# Minibinder replacements against a GNAT family N-acetyltransferase

The target is a GNAT family N-acetyltransferase: MAVTAAGVFRRTPRERADQRLAWERADQAFFAAGACHILAWVCRDTYPDRPIGLAGLRFAGERQVFHVYATWADWAFDHAGWNREADLLAANREFERRSLDRIGITGDLATFCRAQHHRMPHQYWGDPLPRARDYVNRHPPPWA

The starting binder is: MSEFEGLSDEELREKVWELLDKMDAGPVSERDRALLDFVMAAFADGDIPAIREFLKDPANAAAARKYLAR

A model of the two together, with the target as the first chain:
């Protein structure tokens, strides 16, 4: 799957106002915008024997993280599948045309959701966890 | 013209953080939650211009103001 910036999939005004419509988007759009953190944590949980990290993107000078992805070595996993992290960063920088900071993320999902006002798994229209597990399993990791 | 229209982007981001903190700290009616879900989603996307446009609507601004005043 080709690397694609998260911002390509930003929700429409209707999708932001209607959680059912947001849920009914295609998987790639769903995990690019609104559920990227869910996908990243599930990816790490899927491969507990690998040193999978988590990273986020934010606009320079801002506190708010707008995209979260999983990392392993020089690779990154998000809605675009497994890509070189450098390619993920370049695609997002090109799309946003603004300075972006890459930050490492530690701690658990609940702490992240509270700190960043991102949805907890129970706050989606349907259950995002099995949806994310299926998506992770459809993208063979770079070590396999 | 609402009080949000005169804010810089930085000031608006801080108001949105305050709004979301206050929504988490107390009860939010189902009606107001549906309206303010837009703000939460746009903020999670990093889309400040969308939030600014949304708050130009007096009903949306009034909902946000209600929780900021608590």
């Amino acid at each position: 799957m080709a690397v694609t910036a998260a911002g390509v999939f930003r929700r429409t005004p209707r999708e932001r106002a209607d959680q059912r419509l947001a849920w009914e988007r295609a998987d790639q759009a769903f995990f690019a915008a609104g559920a990227c953190h869910i996908l990243a944590w599930v990816c790490r949980d899927t491969y507990p024997d690998r040193p999978i990290g988590l990273a986020g993107l934010r606009f320079a000078g801002e506190r708010q993280v707008f995209h979260v992805y999983a990392t392993w070595a020089d690779w990154a996993f998000d809605h675009a599948g497994w890509n070189r992290e450098a390619d993920l960063l370049a695609a997002n920088r090109e799309f946003e045309r603004r300075s972006l900071d890459r930050i490492g993320i530690t701690g658990d999902l609940a702490t992240f959701c509270r700190a960043q006002h991102h949805r907890m798994p129970h706050q989606y229209w349907g259950d995002p966890l099995p949806r994310a597990r299926d998506y992770v399993n459809r993208h063979p990791p770079p070590w396999a | 013209m609402s009080e949000f229209e005169g804010l810089s982007d930085e000031e608006l981001r801080e108001k949105v953080w305050e709004l979301l903190d206050k929504m988490d700290a107390g009860p939010v009616s189902e009606r107001d939650r549906a309206l303010l879900d837009f703000v939460m989603a746009a903020f999670a996307d990093g889309d400040i211009p969308a939030i600014r446009e949304f708050l130009k609507d007096p009903a949306n601004a009034a909902a946000a103001r209600k929780y900021l005043a608590r």

All structures and binding outcomes here are computed predictions, not measurements.

## Asp45Ile/Asp47Gly

The thing to know about Asp45Ile/Asp47Gly is that it greatly weakens the predicted interaction. In the starting binder, Asp45 forms salt bridges with target Arg11 and Arg16, and Asp47, in the adjoining loop, also pairs with Arg16. The mutant cannot be placed reliably on the target, plausibly because this arginine-rich patch loses two negative partners.

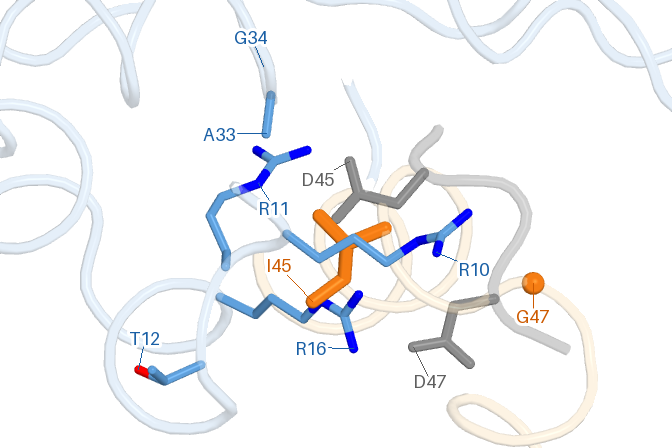
Asp45Ile/Asp47Gly overlaid on the earlier pose near target Arg10, Arg11 and Arg16, with old side chains gray, new ones orange and target residues blue. Only one of the repeated predictions is pictured each time, with dashes for its possible hydrogen bonds; a bond that most other predictions lack is treated as absent in the text.

## Leu20Tyr/Ala42Pro/Phe43Leu

For Leu20Tyr/Ala42Pro/Phe43Leu, the computed verdict is a large loss. The three original side chains rest against target His117, Arg16 and Gln64, respectively, and no dependable binding pose survives. Proline lacks the backbone NH that a helix needs and may distort the binder's second helix, though any of the replacements could contribute.

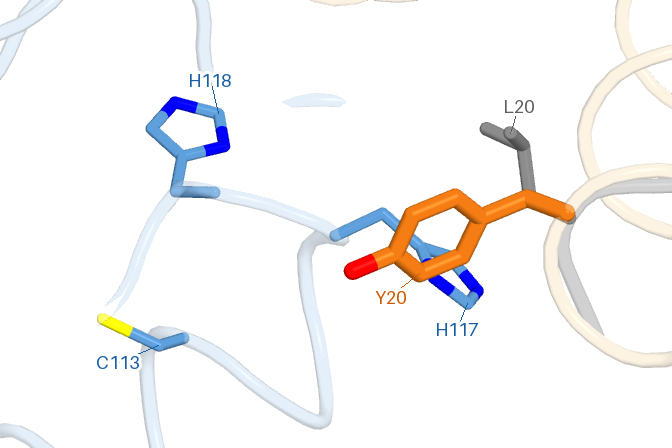
Leu20Tyr overlaid on the earlier pose near target Cys113, His117 and His118.

## Asp24Ser/Asp37Glu

When you put Asp24Ser/Asp37Glu into the binder, predicted affinity roughly holds. The shorter Ser24 only grazes target His117, where aspartate made a hydrogen bond. Glu37 gives up the salt bridge to target Arg119 and lies against Gln19. Neither lost bond seems essential, although position 37 does keep its negative charge. The starting binder remains the best design so far.

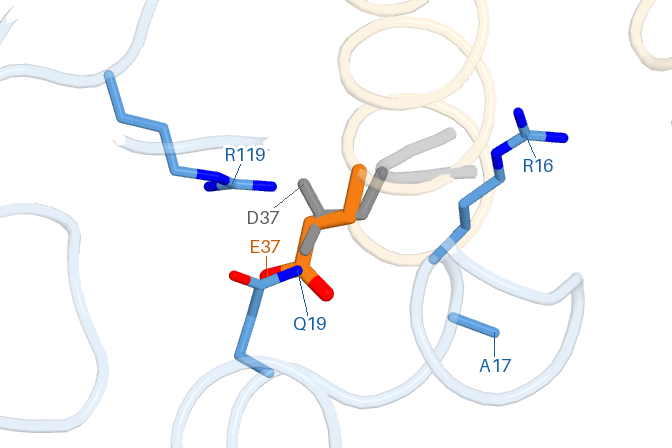
Asp37Glu beside target Gln19 and Arg119.

## Arg13Pro/Glu14Tyr/Asp45Leu

Arg13Pro/Glu14Tyr/Asp45Leu is predicted to lower affinity severely, leaving no trustworthy pose. In the binder's first helix, Arg13 normally pairs with target Glu62, and Glu14 with target Arg63. The mutant removes both charges, puts proline in that helix and again takes Asp45 from its arginine partners. Any of these could explain the loss.

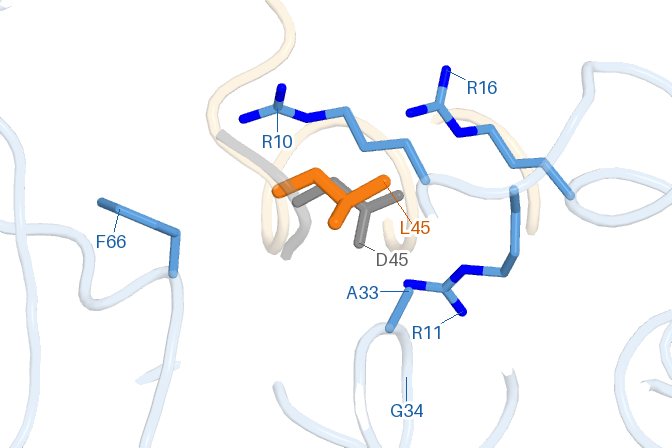
Asp45Leu overlaid on the earlier pose near target Arg10, Arg11 and Arg16.

## Glu14Asp/Ala42Glu

What matters about Glu14Asp/Ala42Glu is that it sharply weakens modelled binding, and the binder's placement becomes uncertain. Asp14 keeps its charge but may be too short to reach target Arg63. Ala42 sits against target Arg16, so glutamate looks attractive there, yet a close-fitting alanine site may have no room for it.

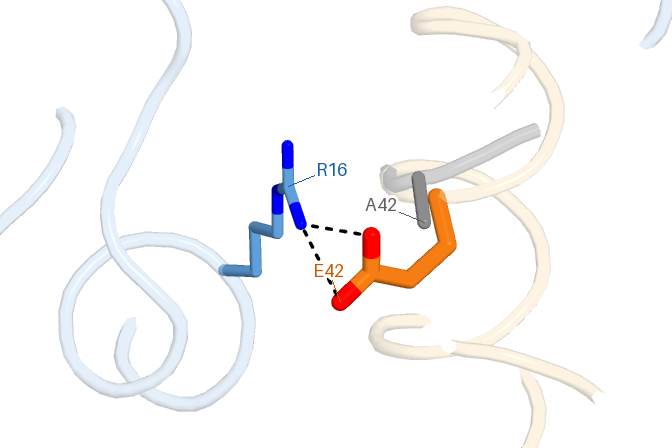
Ala42Glu beside target Arg16.

## Asp37Ala/Ala41Phe

The prediction for Asp37Ala/Ala41Phe is a heavy loss. Ala37 cannot make the salt bridge to target Arg119 and only brushes Arg16 and Gln19. Binder Phe41 spreads across target Arg11, Arg16, Gln19 and Arg119, but loses alanine's backbone hydrogen bond to Arg11. Broader packing apparently fails to repay the lost polar contacts, or the ring crowds the site.

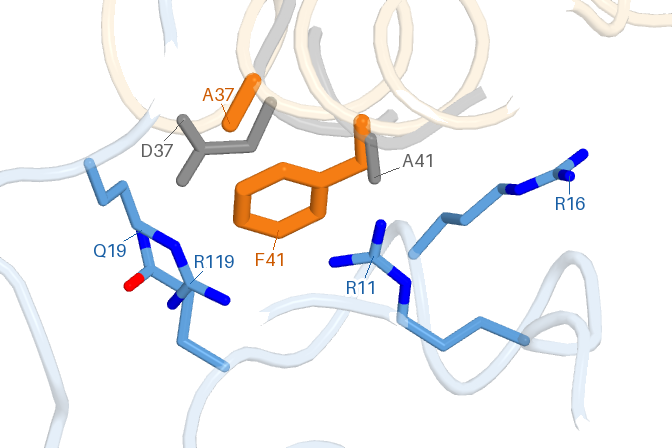
Asp37Ala/Ala41Phe among target Arg11, Arg16, Gln19 and Arg119.

## Trp17Met/Met40Gln

With Trp17Met/Met40Gln in the binder, predicted affinity rises. Trp17 covered target Arg63, Gln64 and residues 115 to 117, whereas Met17 touches only His117. Met40 simply leaned on target His118 and Arg119, while Gln40 hydrogen-bonds to Arg119 and the backbone of His117.

Elsewhere, binder Phe38 gains contact with target Ala17 and binder Phe43 with target His117, while binder Ala41 loses its bond to target Arg11. Glutamine's amide suits this polar loop and may explain the gain, but neither replacement is tested alone. Both carry forward in the new best design so far.

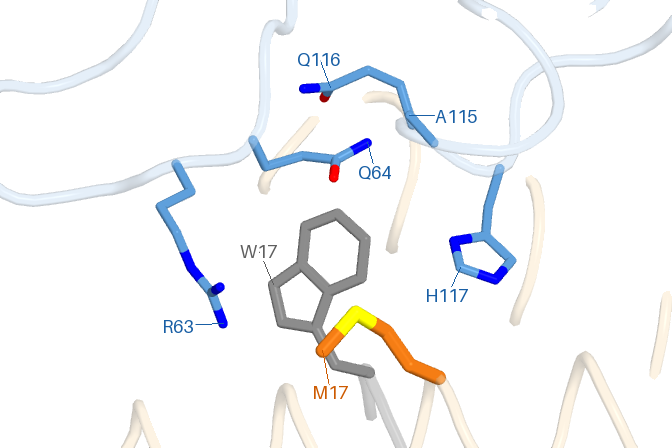
Trp17Met beside target Arg63, Gln64 and His117.

## Gln40Glu/Ala41Tyr/Asp47Asn

Gln40Glu/Ala41Tyr/Asp47Asn comes out as strongly affinity-lowering in the prediction, with no settled pose. Unlike glutamine, Glu40 cannot donate a side-chain hydrogen bond to the target backbone. Tyr41 brings another large ring to an alanine site against target Arg16, and Asn47 removes a charge paired with that arginine. Their separate costs are unknown.

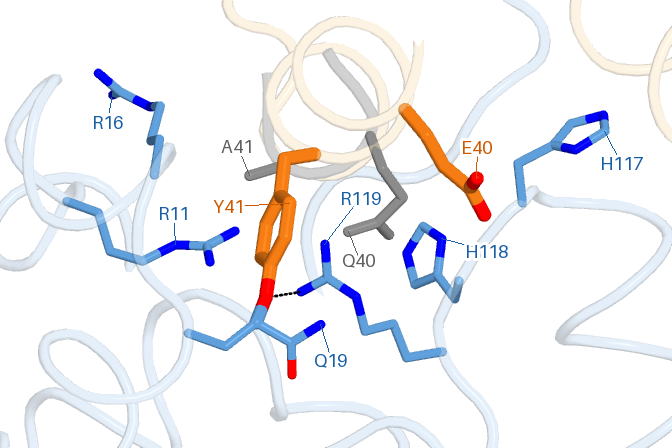
Gln40Glu/Ala41Tyr near target Arg16, His117 and Arg119.

## Asp37Gln/Ala42Ser

The main point about Asp37Gln/Ala42Ser is that it makes the predicted interaction much weaker. Asp37 lay against target Ala17 and Gln19 and paired with Arg119, but Gln37 merely skims them. Binder Phe38 and Gln40 also lose some packing. Ser42 adds a hydrogen bond to target Arg16, evidently without rescuing the design. Since Glu37 was tolerated earlier, lost charge is a likelier problem than added length.

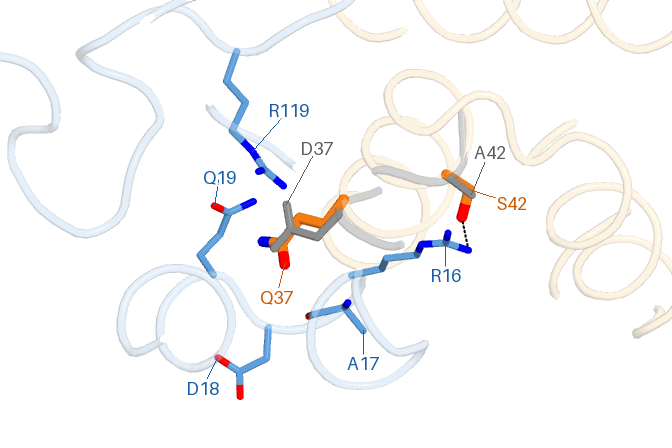
Asp37Gln/Ala42Ser near target Arg16, Gln19 and Arg119.

## Met17Arg/Asp24Glu/Pro49Ala

For Met17Arg/Asp24Glu/Pro49Ala, the computed verdict is a gain. Binder position 17 trades contact with target His117 for packing against Arg63, despite the like charges. Binder Arg13 also comes close to target Arg98. Glu24 just reaches target His117, where Asp24 no longer held a steady contact, and position 49 has no lasting contact before or after.

These contacts do not explain the gain, though alanine might favor the start of the binder's third helix. All three replacements join the best design so far.

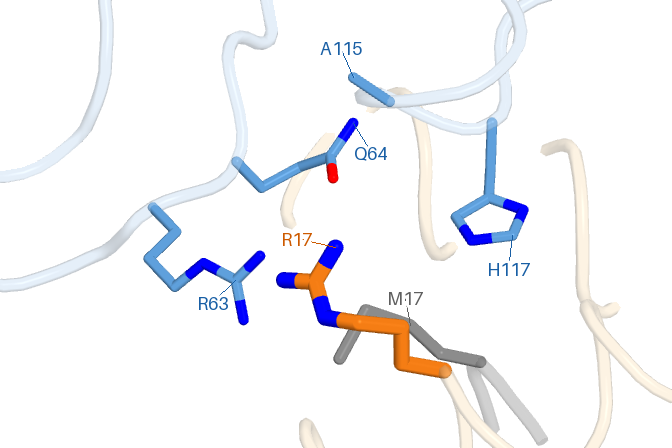
Met17Arg beside target Arg63, Gln64 and His117.

## Asp37Asn/Ala44Gln/Lys56Ser

When the binder takes Asp37Asn/Ala44Gln/Lys56Ser, modelled affinity falls. Asn37 hydrogen-bonds to target Gln19, the Ala17 backbone and, through its own backbone, Arg119, but the salt bridge is gone. Gln44 keeps alanine's contact with target His118 and reaches the Gly34 backbone. Position 56 makes no steady contact either way. The added hydrogen bonds may be worth less than the lost charge.

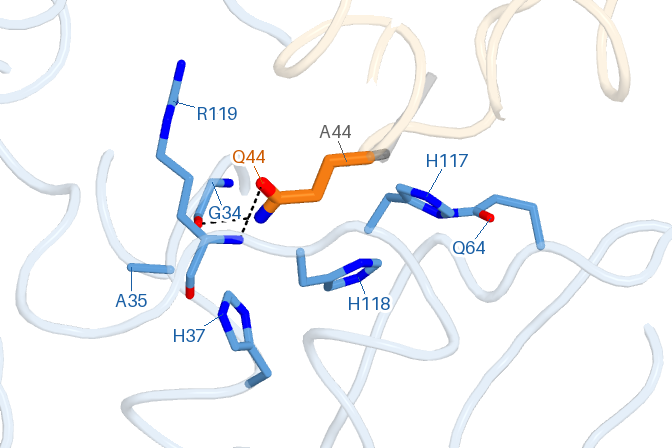
Ala44Gln beside target Gly34 and His118.

## Ala41Ser/Ala44Gln

Ala41Ser/Ala44Gln is predicted to be roughly affinity-preserving. Ser41 stays against target Arg16 and adds hydrogen bonds to its backbone, to Arg11 and to Arg119. Gln44 again bonds to the target's Gly34 backbone. However, binder Gln40 loses its bonds to target His117 and Arg119, so gains and losses may cancel. Neither replacement is kept.

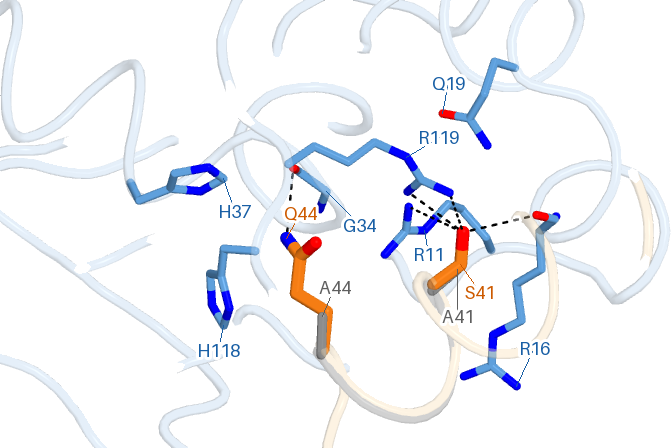
Ala41Ser/Ala44Gln among target Arg11, Arg16, Gly34 and Arg119.

## Ala41Ser/Ala44Gln/Ala50Glu

The thing to know about Ala41Ser/Ala44Gln/Ala50Glu is that it weakens predicted binding relative to the best design so far. Only Glu50 separates it from the previous mutant, which points to that replacement. Where Ala50 hardly reached target Arg16, Glu50 forms a salt bridge, but binder Asp47 loses its own. Ser41 now bonds only to Arg16, while Gln44 keeps its contacts. The new acid seems to displace an existing partner.

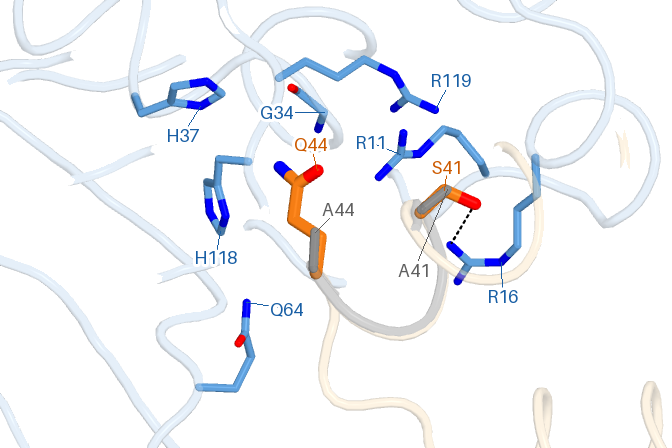
Ala41Ser/Ala44Gln near target Arg11, Arg16, Gly34 and His118.

## Asp37Asn/Ala44Gln

The prediction for Asp37Asn/Ala44Gln is a loss, so the earlier decline did not require Lys56Ser. Asn37 again exchanges the salt bridge with target Arg119 for hydrogen bonds to Ala17 and Gln19. Gln44 reaches target Gly34, while binder Gln40 loses its bond to the target's His117 backbone. Because Gln44 was tolerated alongside Ser41, neutralizing position 37 is the likelier cause.

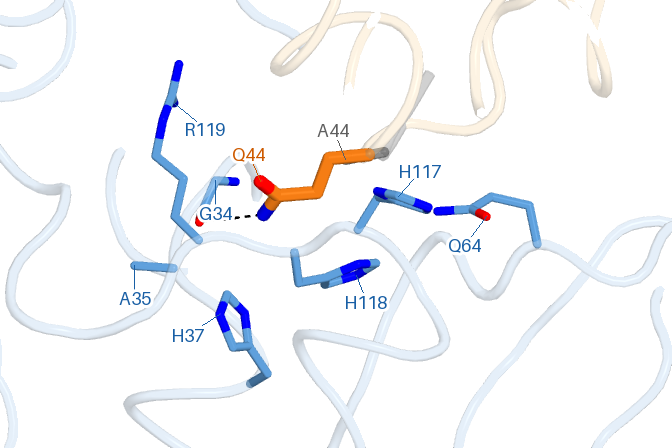
Ala44Gln near target Gly34, His117 and His118.

## Phe38Ala/Gln40Phe/Ala44Pro

Put Phe38Ala/Gln40Phe/Ala44Pro into the binder and predicted affinity drops steeply, with no reliable pose. Alanine removes the ring covering target Pro13, Arg16 and Ala17. Phe40 cannot make glutamine's hydrogen bonds, and proline replaces the helical alanine resting on target His118. Packing, polar contacts and helix shape may all suffer.

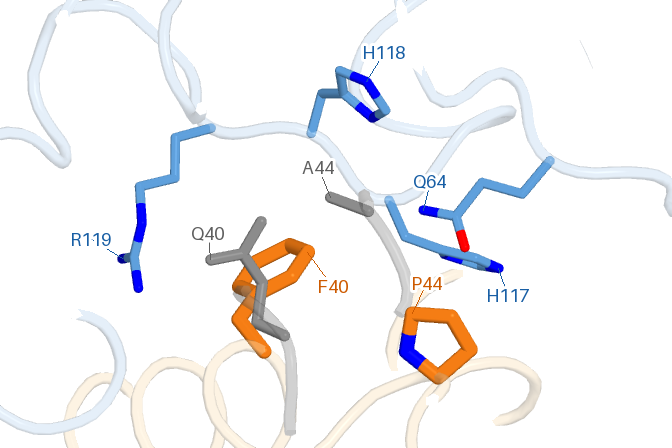
Gln40Phe/Ala44Pro near target His117, His118 and Arg119.

## Phe43Val/Ala50Leu

Phe43Val/Ala50Leu is computed to be strongly affinity-lowering. Phe43 spans target Gln64 and His117, but the smaller valine reaches only His117. Leu50 presses against target Arg16, while binder Ala42 loses that contact. Binder Arg17 gains hydrogen bonds to target Gln64 and His117, apparently too little compensation. Both the missing ring and crowding at Arg16 are plausible causes.

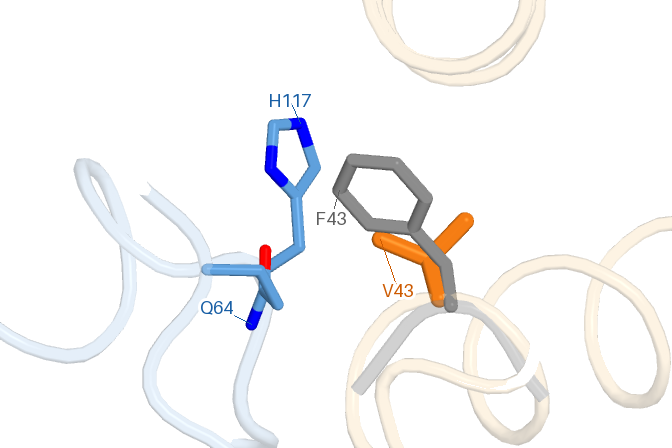
Phe43Val beside target Gln64 and His117.

## The best design and what the target favors

The best design overall carries Trp17Arg/Asp24Glu/Met40Gln/Pro49Ala. It has a confidently modelled interface and is predicted to bind better than the starting binder.

Its sequence is: MSEFEGLSDEELREKVRELLDKMEAGPVSERDRALLDFVQAAFADGDIAAIREFLKDPANAAAARKYLAR

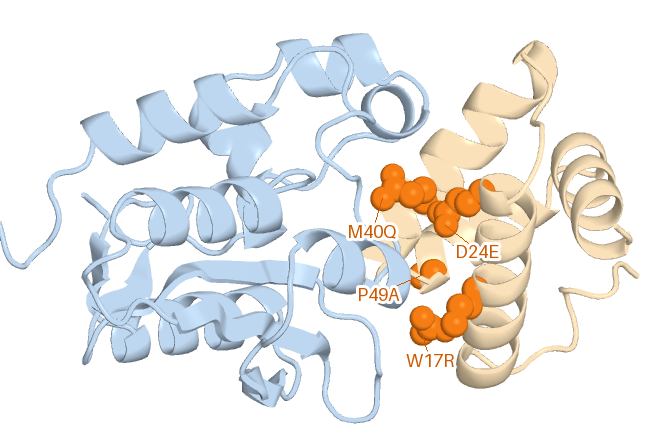
The final complex, with the target pale blue, the binder pale orange and side chains that differ from the start as orange spheres.

Most replacements came in groups, so preferences at single positions are inferences. The predictions favor a binder whose second helix and following loop offer well-placed acids to the target's arginines: Asp45 for Arg11 and Arg16, Asp47 for Arg16, and Asp37 near Arg119. Glutamate is tolerated at 37, but every mutant with an uncharged residue there fares worse.

Between these acids, the predictions favor glutamine at binder position 40 for hydrogen bonds to the target's His117 to Arg119 loop. They also favor keeping Phe38 against target Pro13, Arg16 and Ala17, and Phe43 against target Gln64 and His117. Binder positions 41, 42 and 50 seem best kept small, and alanine suffices at 44, although Ser41 with Gln44 is tolerated.

In the first helix, the best design retains Arg13 and Glu14 opposite target Glu62 and Arg63, with Leu20 and Asp21 against target His117. Position 17 need not be aromatic, and position 24 appears permissive.

The predictions argue against prolines within the contacting helices, large rings at position 41, neutralized interface acids and extra competitors for target Arg16. A new hydrogen bond or salt bridge may bring no benefit if it displaces one already in place.